Target, an acylphosphatase from Lentisphaerota: MKIQYEAYLVKITGRVTGVGFRYCTRDFVGQFSEVRGYVRNVASGEVEVLLQGKKEHLDVILAWLAHGPSYARVDEIKINIIPLSDELGYFKIK

Starting binder: DNNSTETKRKPKRDENGTEIGVILFEENGKARLLIYAFPPGSPKVGPVSILLSELTDEAIKEIAKKLGISEEELRELIEEVLSQ

Computed backbone of the complex, before any changes:
């Protein structure tokens, strides 16, 4: 029996800056205490989320990000698989 | 190594106010669908992940039933995502 771990670098565009997106993301991801990574603004209308953890948990987080919090409008989501890293701490806002 | 540049998403709101979405992305060289239903408020049922190569009529029926969504709307969203 294998629990699959993955890491995703997620790019999100839309009305996602200045609307509490990072705060809501931290709170949502925090429900999965083992998930590592960060959320940060990259540019106006663009947020980057790094996620590492159990694939089952990450699938839930990806779906939530695609929907977005009520103040946001997610226009696009880009999911890139990246190598697992031992260097990541608890999920945080950067 | 990490060169998936094709993520496609098609959301839709059903008659009950639930957002239904299909996300297509590449994982380890294979196409994968992440299918979700987000009712008003918080989602109660987690999303379903499936390889595109394993997607059958029976799988679509099972996914729609699990998520509590219309099979017809799910098929439409999958078709839209695949046609991009």

All structures and all changes in binding described here were predicted by computation, and none was checked by experiment.

Step 1 combined N2W, T7L and E27F, and the variant was predicted to be far less able to bind. It could not be placed reliably on the target. Binder N2 had made no lasting contact, but loop residue T7 had hydrogen-bonded to the backbone of target I79, and strand residue E27 had formed a hydrogen bond with target Y8 and a salt bridge with K55. The hydrophobic replacements could not make these bonds, though no single mutation could be blamed.

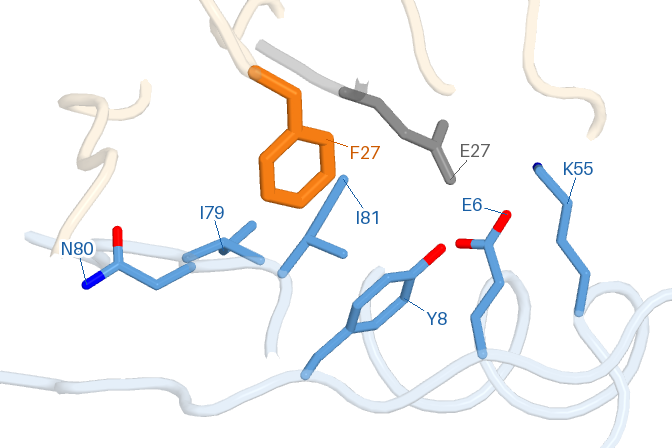
E27F beside target E6, Y8, K55 and I81, with the old side chain in gray, the new one in orange and target residues in blue. Each close-up shows one of several predicted models, with close polar atoms joined by dashes; the text follows the consensus of the predictions, so the two can differ.

In step 2, with N28Q, L34Y and P47S, the modelled complex was much less stable and had no dependable geometry. Binder N28 had only grazed the target, whereas L34 had rested against helix residues D59 and L62, and P47 against D59, V60 and A63. Enlarging the leucine and making the proline polar may have spoiled this fit.

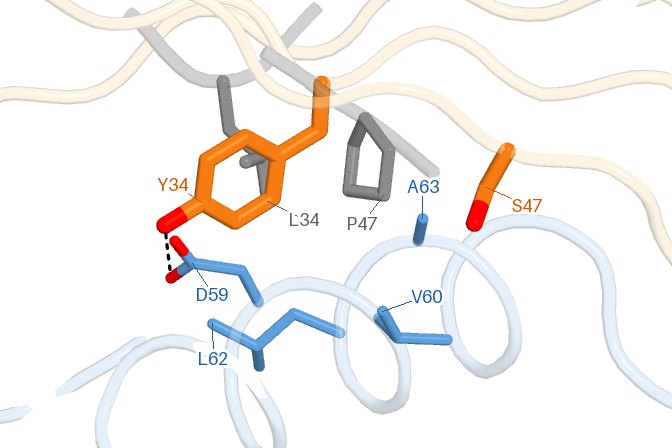
L34Y and P47S with target D59, V60, L62 and A63.

Step 3 introduced T7I alone, which produced a predicted loss in binding and left the binder's placement uncertain. The threonine had lain along target strand residues I77, K78 and I79. Isoleucine shares its branched shape but has no hydroxyl, so the hydrogen bond to the I79 backbone probably mattered more than extra hydrophobic surface.

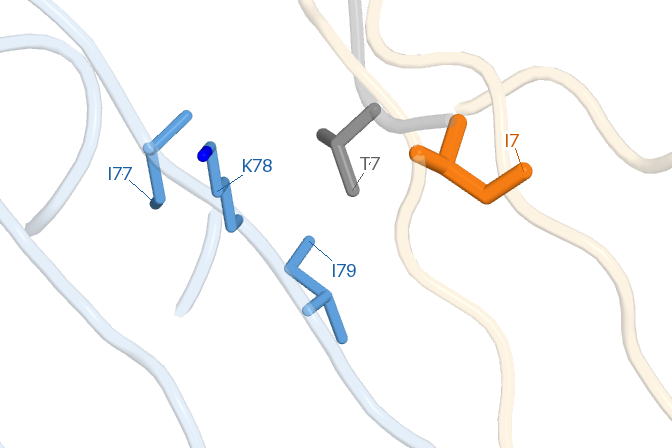
T7I with target I77, K78 and I79.

K44Y, in step 4, was expected to leave the binder better able to bind, and it entered the working design. The loop lysine had had no consistent partner. The tyrosine settled against target F28, V60 and A63 and hydrogen-bonded to the V60 backbone, suggesting that its ring covered an unused hydrophobic patch. Binder I23, E27 and F38 also gained contacts, with target A66, Y8 and A63 respectively.

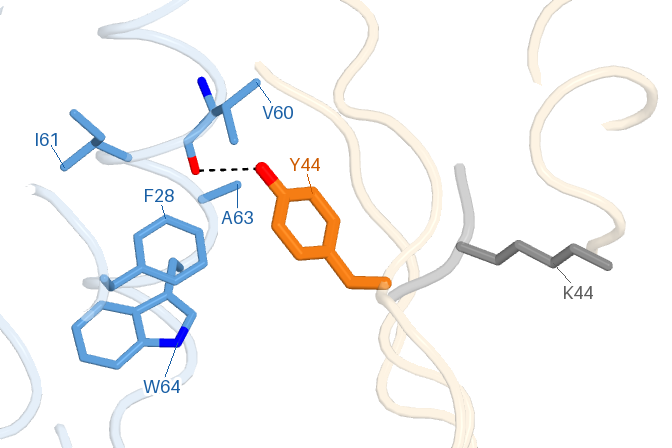
K44Y with target F28, V60, A63 and W64, the old binder superimposed on the new pose.

Once the binder acquired R9V in step 5, the computed complex was less stable, so the mutation was dropped. From the binder's first strand, the arginine had reached the backbone of target A66 and V74, whose carbonyls suit a long hydrogen-bond donor. Valine kept only the contact with target I77. Binder T7 also lost its bond to target I79, and a new salt bridge from binder E6 to target K78 evidently did not compensate.

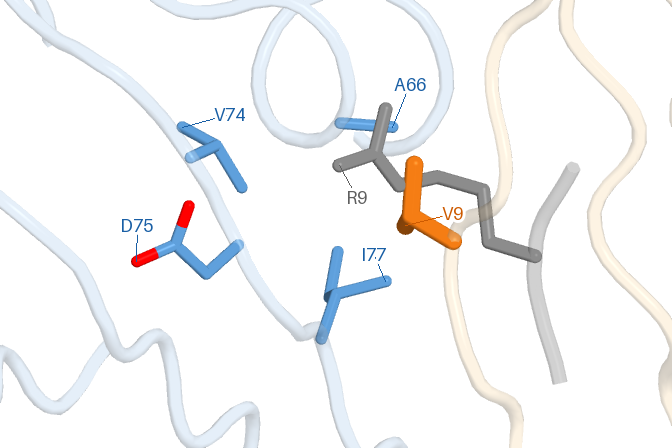
R9V with target A66, V74, D75 and I77.

Introduced into the working design in step 6, I23T, E26F and L34F produced a large predicted loss in binding, and no trustworthy complex emerged. Binder I23 had touched target A66, E26 had only brushed I81, and L34 had sat against D59 and L62. A more polar residue at 23 or a bulky ring at 34 could have disturbed the packing against the helix, but their effects were not separated.

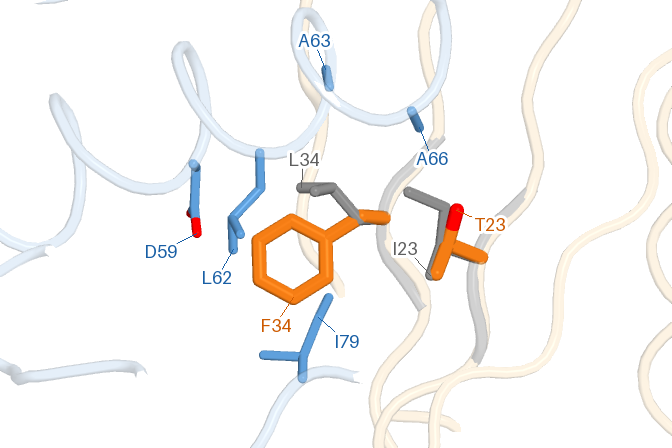
L34F and I23T with target D59, L62, A63 and A66, the variant superimposed on the earlier design's pose.

Step 7 tested L34Y by itself, and this variant was predicted to bind far less well. Again the binding mode was unresolved. The space beside target D59 and L62 seemed to fit leucine but not a long, rigid ring. This mutation could have been enough to account for the result of step 2.

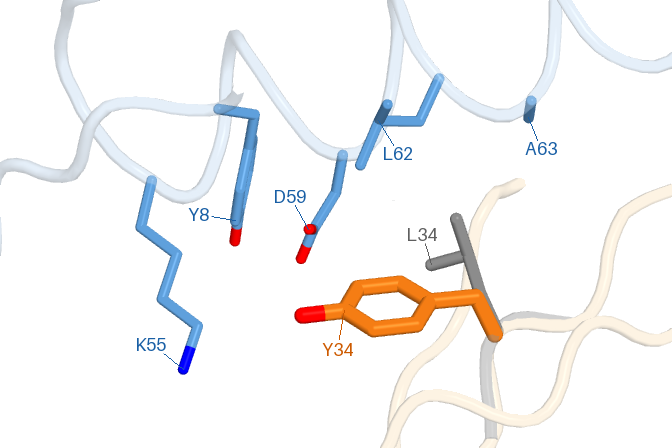
L34Y with target K55, D59, L62 and A63, the variant overlaid on the earlier design's pose.

With N28H in step 8, the modelled complex became much more stable, and the mutation was carried forward. The loop asparagine had only skimmed target E6 and I81. Histidine lay against that glutamate and hydrogen-bonded to it, plausibly because its ring offered both a flat surface and a donor within reach of the carboxylate. Binder R32 also came into contact with target K55.

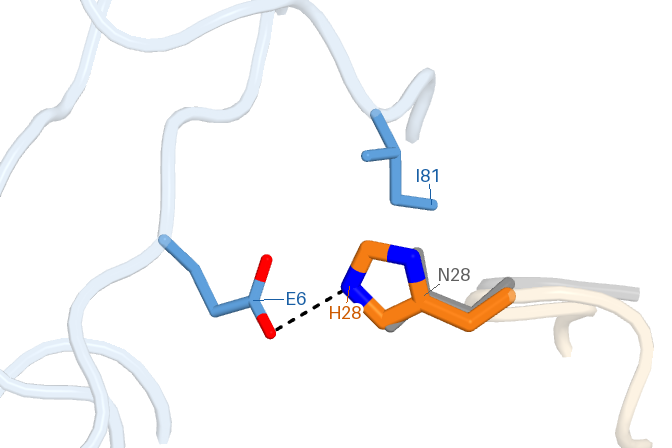
N28H with target E6 and I81.

In step 9, T5G produced a computed loss in binding and was not kept. The loop threonine had had no regular contact, and glycine made only glancing ones with target K78, I79 and N80. The contacts did not explain the loss, although glycine may have loosened the loop leading to binder T7.

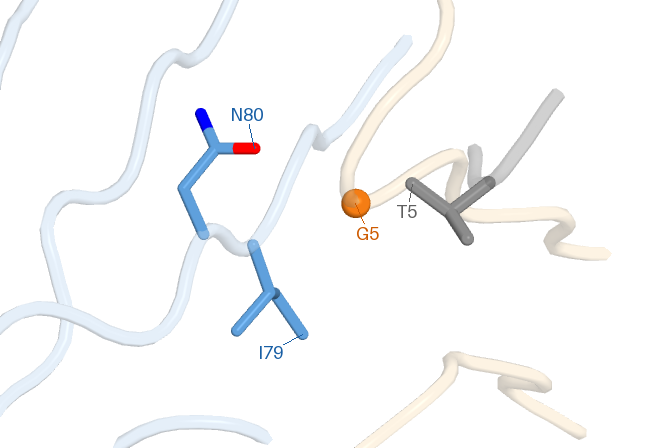
T5G with target I79 and N80, the old binder overlaid on the new pose.

The E26V variant of step 10 was predicted to be about as able to bind as the working design, which stayed unchanged. Glutamate and valine alike only brushed target I81. This strand position appeared too peripheral for the loss of its charge to matter.

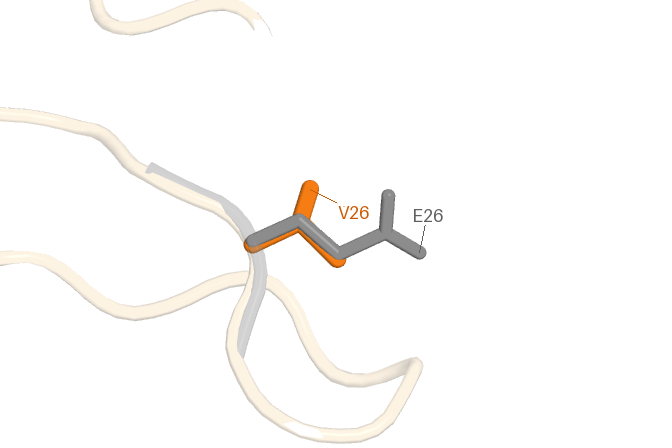
E26V, with no target residue near enough to be drawn.

When the binder took on R9F, F25Y and L34E in step 11, the predicted complex was far less stable and its arrangement was uncertain. Phenylalanine could not supply the hydrogen bonds from binder R9 to target A66 and V74, and tyrosine added a hydroxyl where F25 had met the hydrophobic target I79. Glutamate at 34 would have put a negative charge next to target D59. Any of these could have contributed.

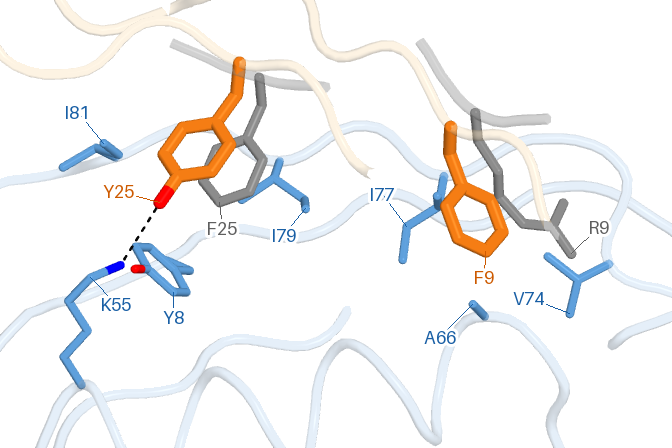
R9F and F25Y with target Y8, A66, V74, I77 and I79.

Step 12 brought R9K, F25V and S49R into the working design and produced a large modelled loss in binding. Lysine preserved the bonds to the backbone of target A66 and V74 but no longer touched I77, and the smaller valine nearly lost hold of target I79. Binder position 49, previously marginal, gained a salt bridge to target D59 and a bond to the E56 backbone. These gains apparently could not offset a looser fit along the target strand, where binder T7 also lost its hydrogen bond.

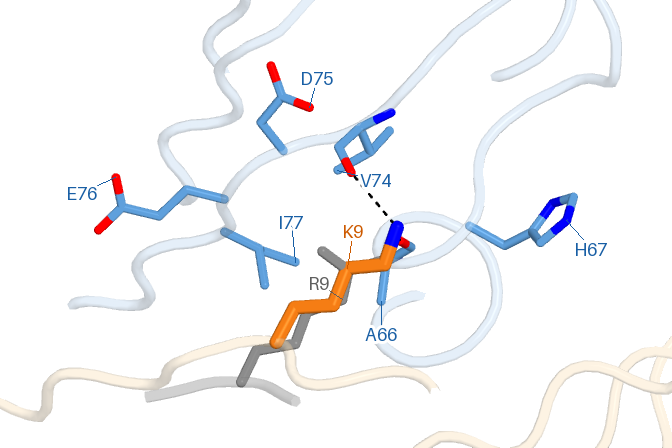
R9K with target A66, H67, V74 and I77.

F38H, in step 13, was expected to leave the binder much less able to bind. The strand phenylalanine had lain against target A63, W64 and H67, while histidine reached only H67. Binder Y44 also lost its bond to the target V60 backbone. The smaller, more polar ring seemed a poor match for this largely hydrophobic stretch of helix.

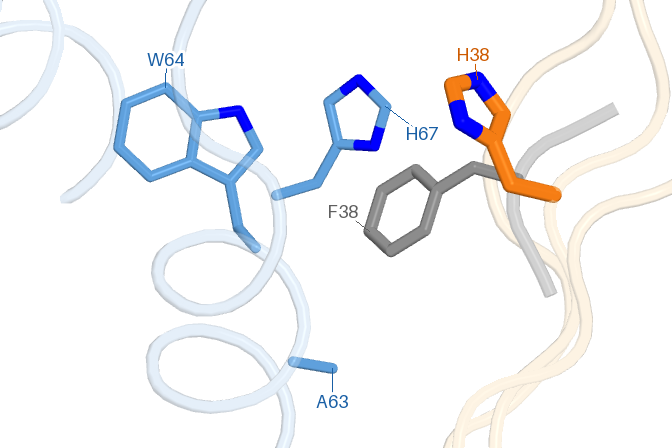
F38H with target A63, W64 and H67.

With E27K in step 14, the computed complex was far less stable. The glutamate had bonded to target Y8 and paired with K55, whereas lysine retained only the contact with I81. Binder H28 lost its hold on target E6 as well. Although the glutamate had sat close to that acidic residue, its polar partners appeared to outweigh any repulsion.

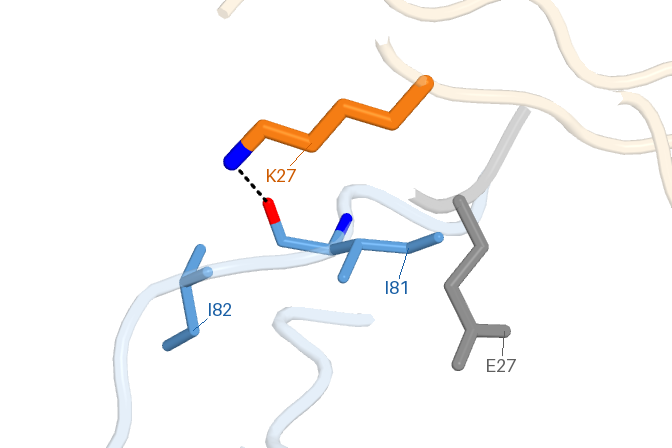
E27K with target I81 and I82, the old binder superimposed on the new pose.

In step 15, R9V, F38H and P47V together produced a large predicted loss in binding, with no credible docked structure. The first two had each been unfavorable alone, costing backbone hydrogen bonds and helix contacts respectively. Little could therefore be learned about replacing the proline that had faced target D59, V60 and A63.

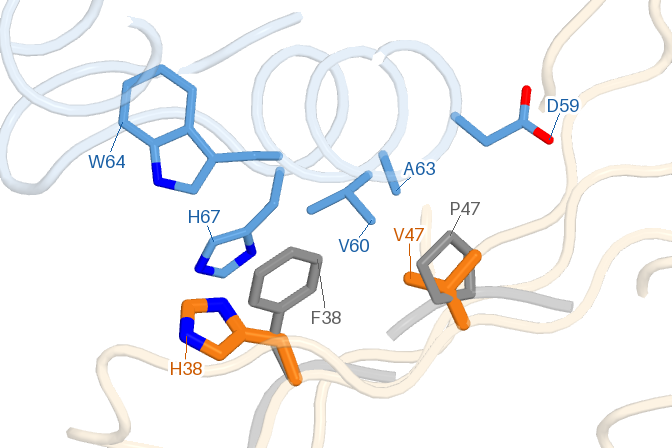
P47V and F38H with target D59, V60, A63, W64 and H67, the variant overlaid on the earlier design's pose.

The R32M variant of step 16 was predicted to be far less able to bind. In the working design, this strand arginine had hydrogen-bonded to target Y8, formed a salt bridge with D59 and leaned on K55 despite their like charges. Methionine held no lasting contact, suggesting that length was no substitute for the charged tip. Binder E19, E27 and Y44 also lost packing contacts with target H67, Y8 and F28.

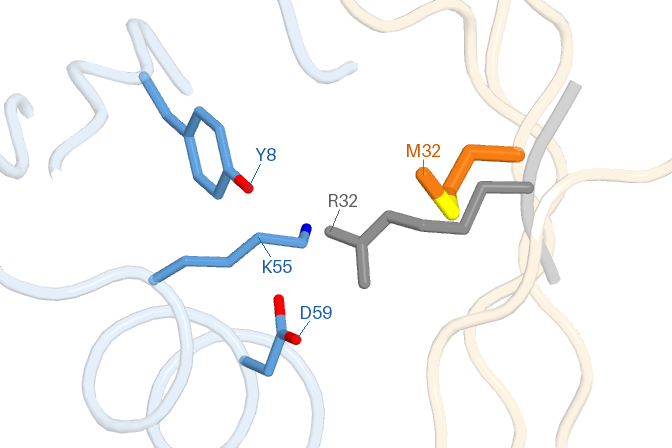
R32M with target Y8, K55 and D59.

After R9M, Y36L and P47M in step 17, the modelled complex was much less stable, and the binder's position could not be established. Methionine at 9 lacked the arginine's hydrogen-bond donors, leucine removed the ring that had covered target A63 and A66, and methionine at 47 replaced a compact, rigid proline against the same helix. Their separate shares of the loss remained unknown.

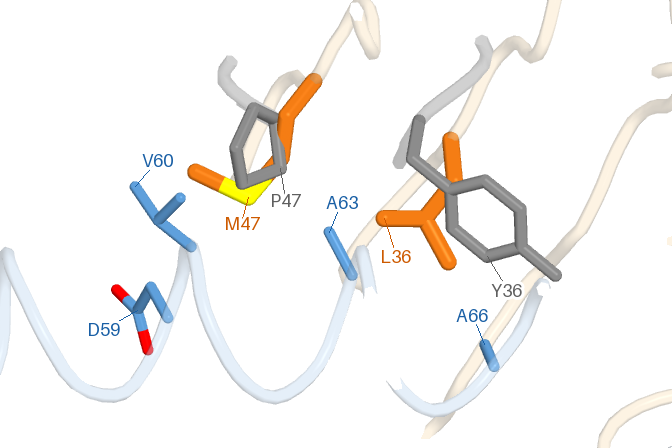
P47M and Y36L with target D59, V60, A63 and A66.

Introduced in step 18, F38W produced a large computed loss in binding. Tryptophan still met target W64 and H67 but not A63, and binder Y44 parted from target F28. These modest changes explained the size of the loss only in part. Taken with F38H, the result suggested that the site was sensitive to ring size as well as polarity.

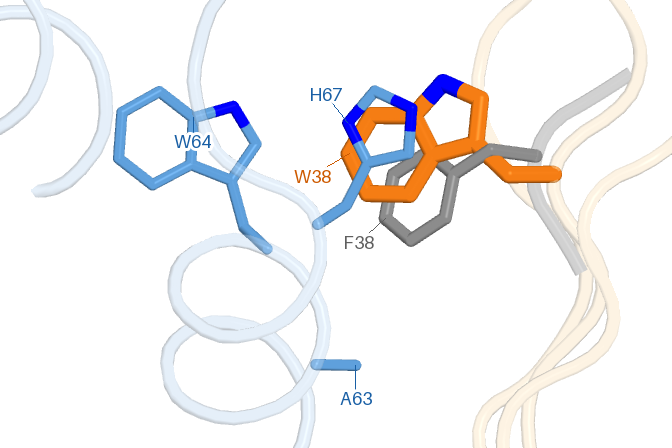
F38W with target A63, W64 and H67.

Step 19 combined R9M, P11K and G46Q, and the variant was predicted to be better able to bind, so it became the working design. Methionine lay against target A66, E76 and I77. Lysine at 11, where proline had had no regular partner, took over the hydrogen bonds to the backbone of target A66 and V74. Two residues thus seemed to share the arginine's former job, though no mutation was isolated. Glutamine at 46, replacing a glycine with no lasting contact, only grazed target V60. The predicted gain came even though binder F38 lost its contact with target A63 and Y44 its bond to V60.

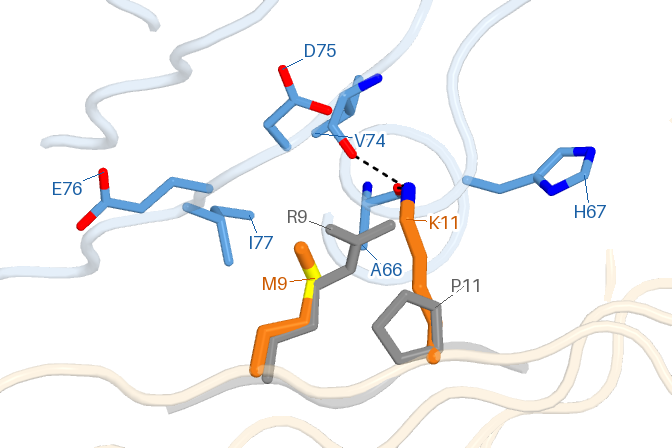
R9M and P11K with target A66, V74, E76 and I77.

The best design overall carried R9M, P11K, N28H, K44Y and G46Q. It was predicted to bind far better than the starting binder, and its interface was modelled with confidence.

Final binder: DNNSTETKMKKKRDENGTEIGVILFEEHGKARLLIYAFPPGSPYVQPVSILLSELTDEAIKEIAKKLGISEEELRELIEEVLSQ

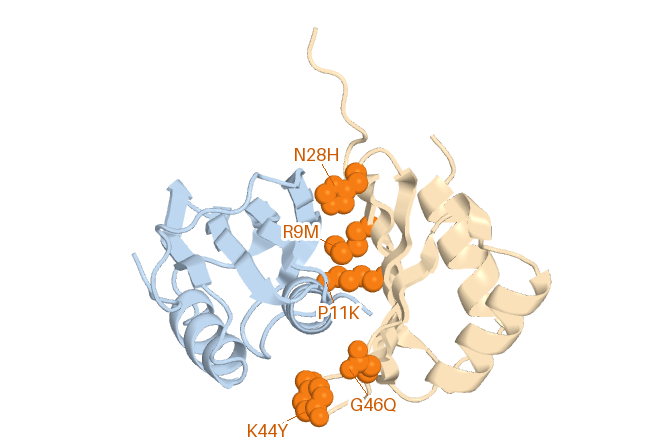
The whole final complex, with the target in pale blue, the binder in pale orange and side chains that differ from the start as orange spheres.

Against the target's helices, the predictions favored closely fitted hydrophobic side chains: leucine at binder position 34 beside target D59 and L62, phenylalanine at 38 against W64 and H67, and tyrosine at 44 reaching F28. Binder Y36 and P47 also covered this face, though they were only changed in combinations. Likewise, binder F25 lay against target I79 and was never tested alone.

Around that core, the predictions favored specific polar partners. These were threonine at binder position 7 for the target I79 backbone, glutamate at 27 for Y8 and K55, histidine at 28 for E6, and arginine at 32 near K55 and D59. The backbone of target A66 and V74 appeared to need a long donor, supplied by binder R9 or by K11 alongside M9.

The predictions disfavored tyrosine at binder position 34, histidine or tryptophan at 38, charge reversal at 27 and glycine at 5. They also went against exchanging a hydrogen-bonding side chain at 7, 9 or 32 for a hydrophobic one when no other residue took over its bonds.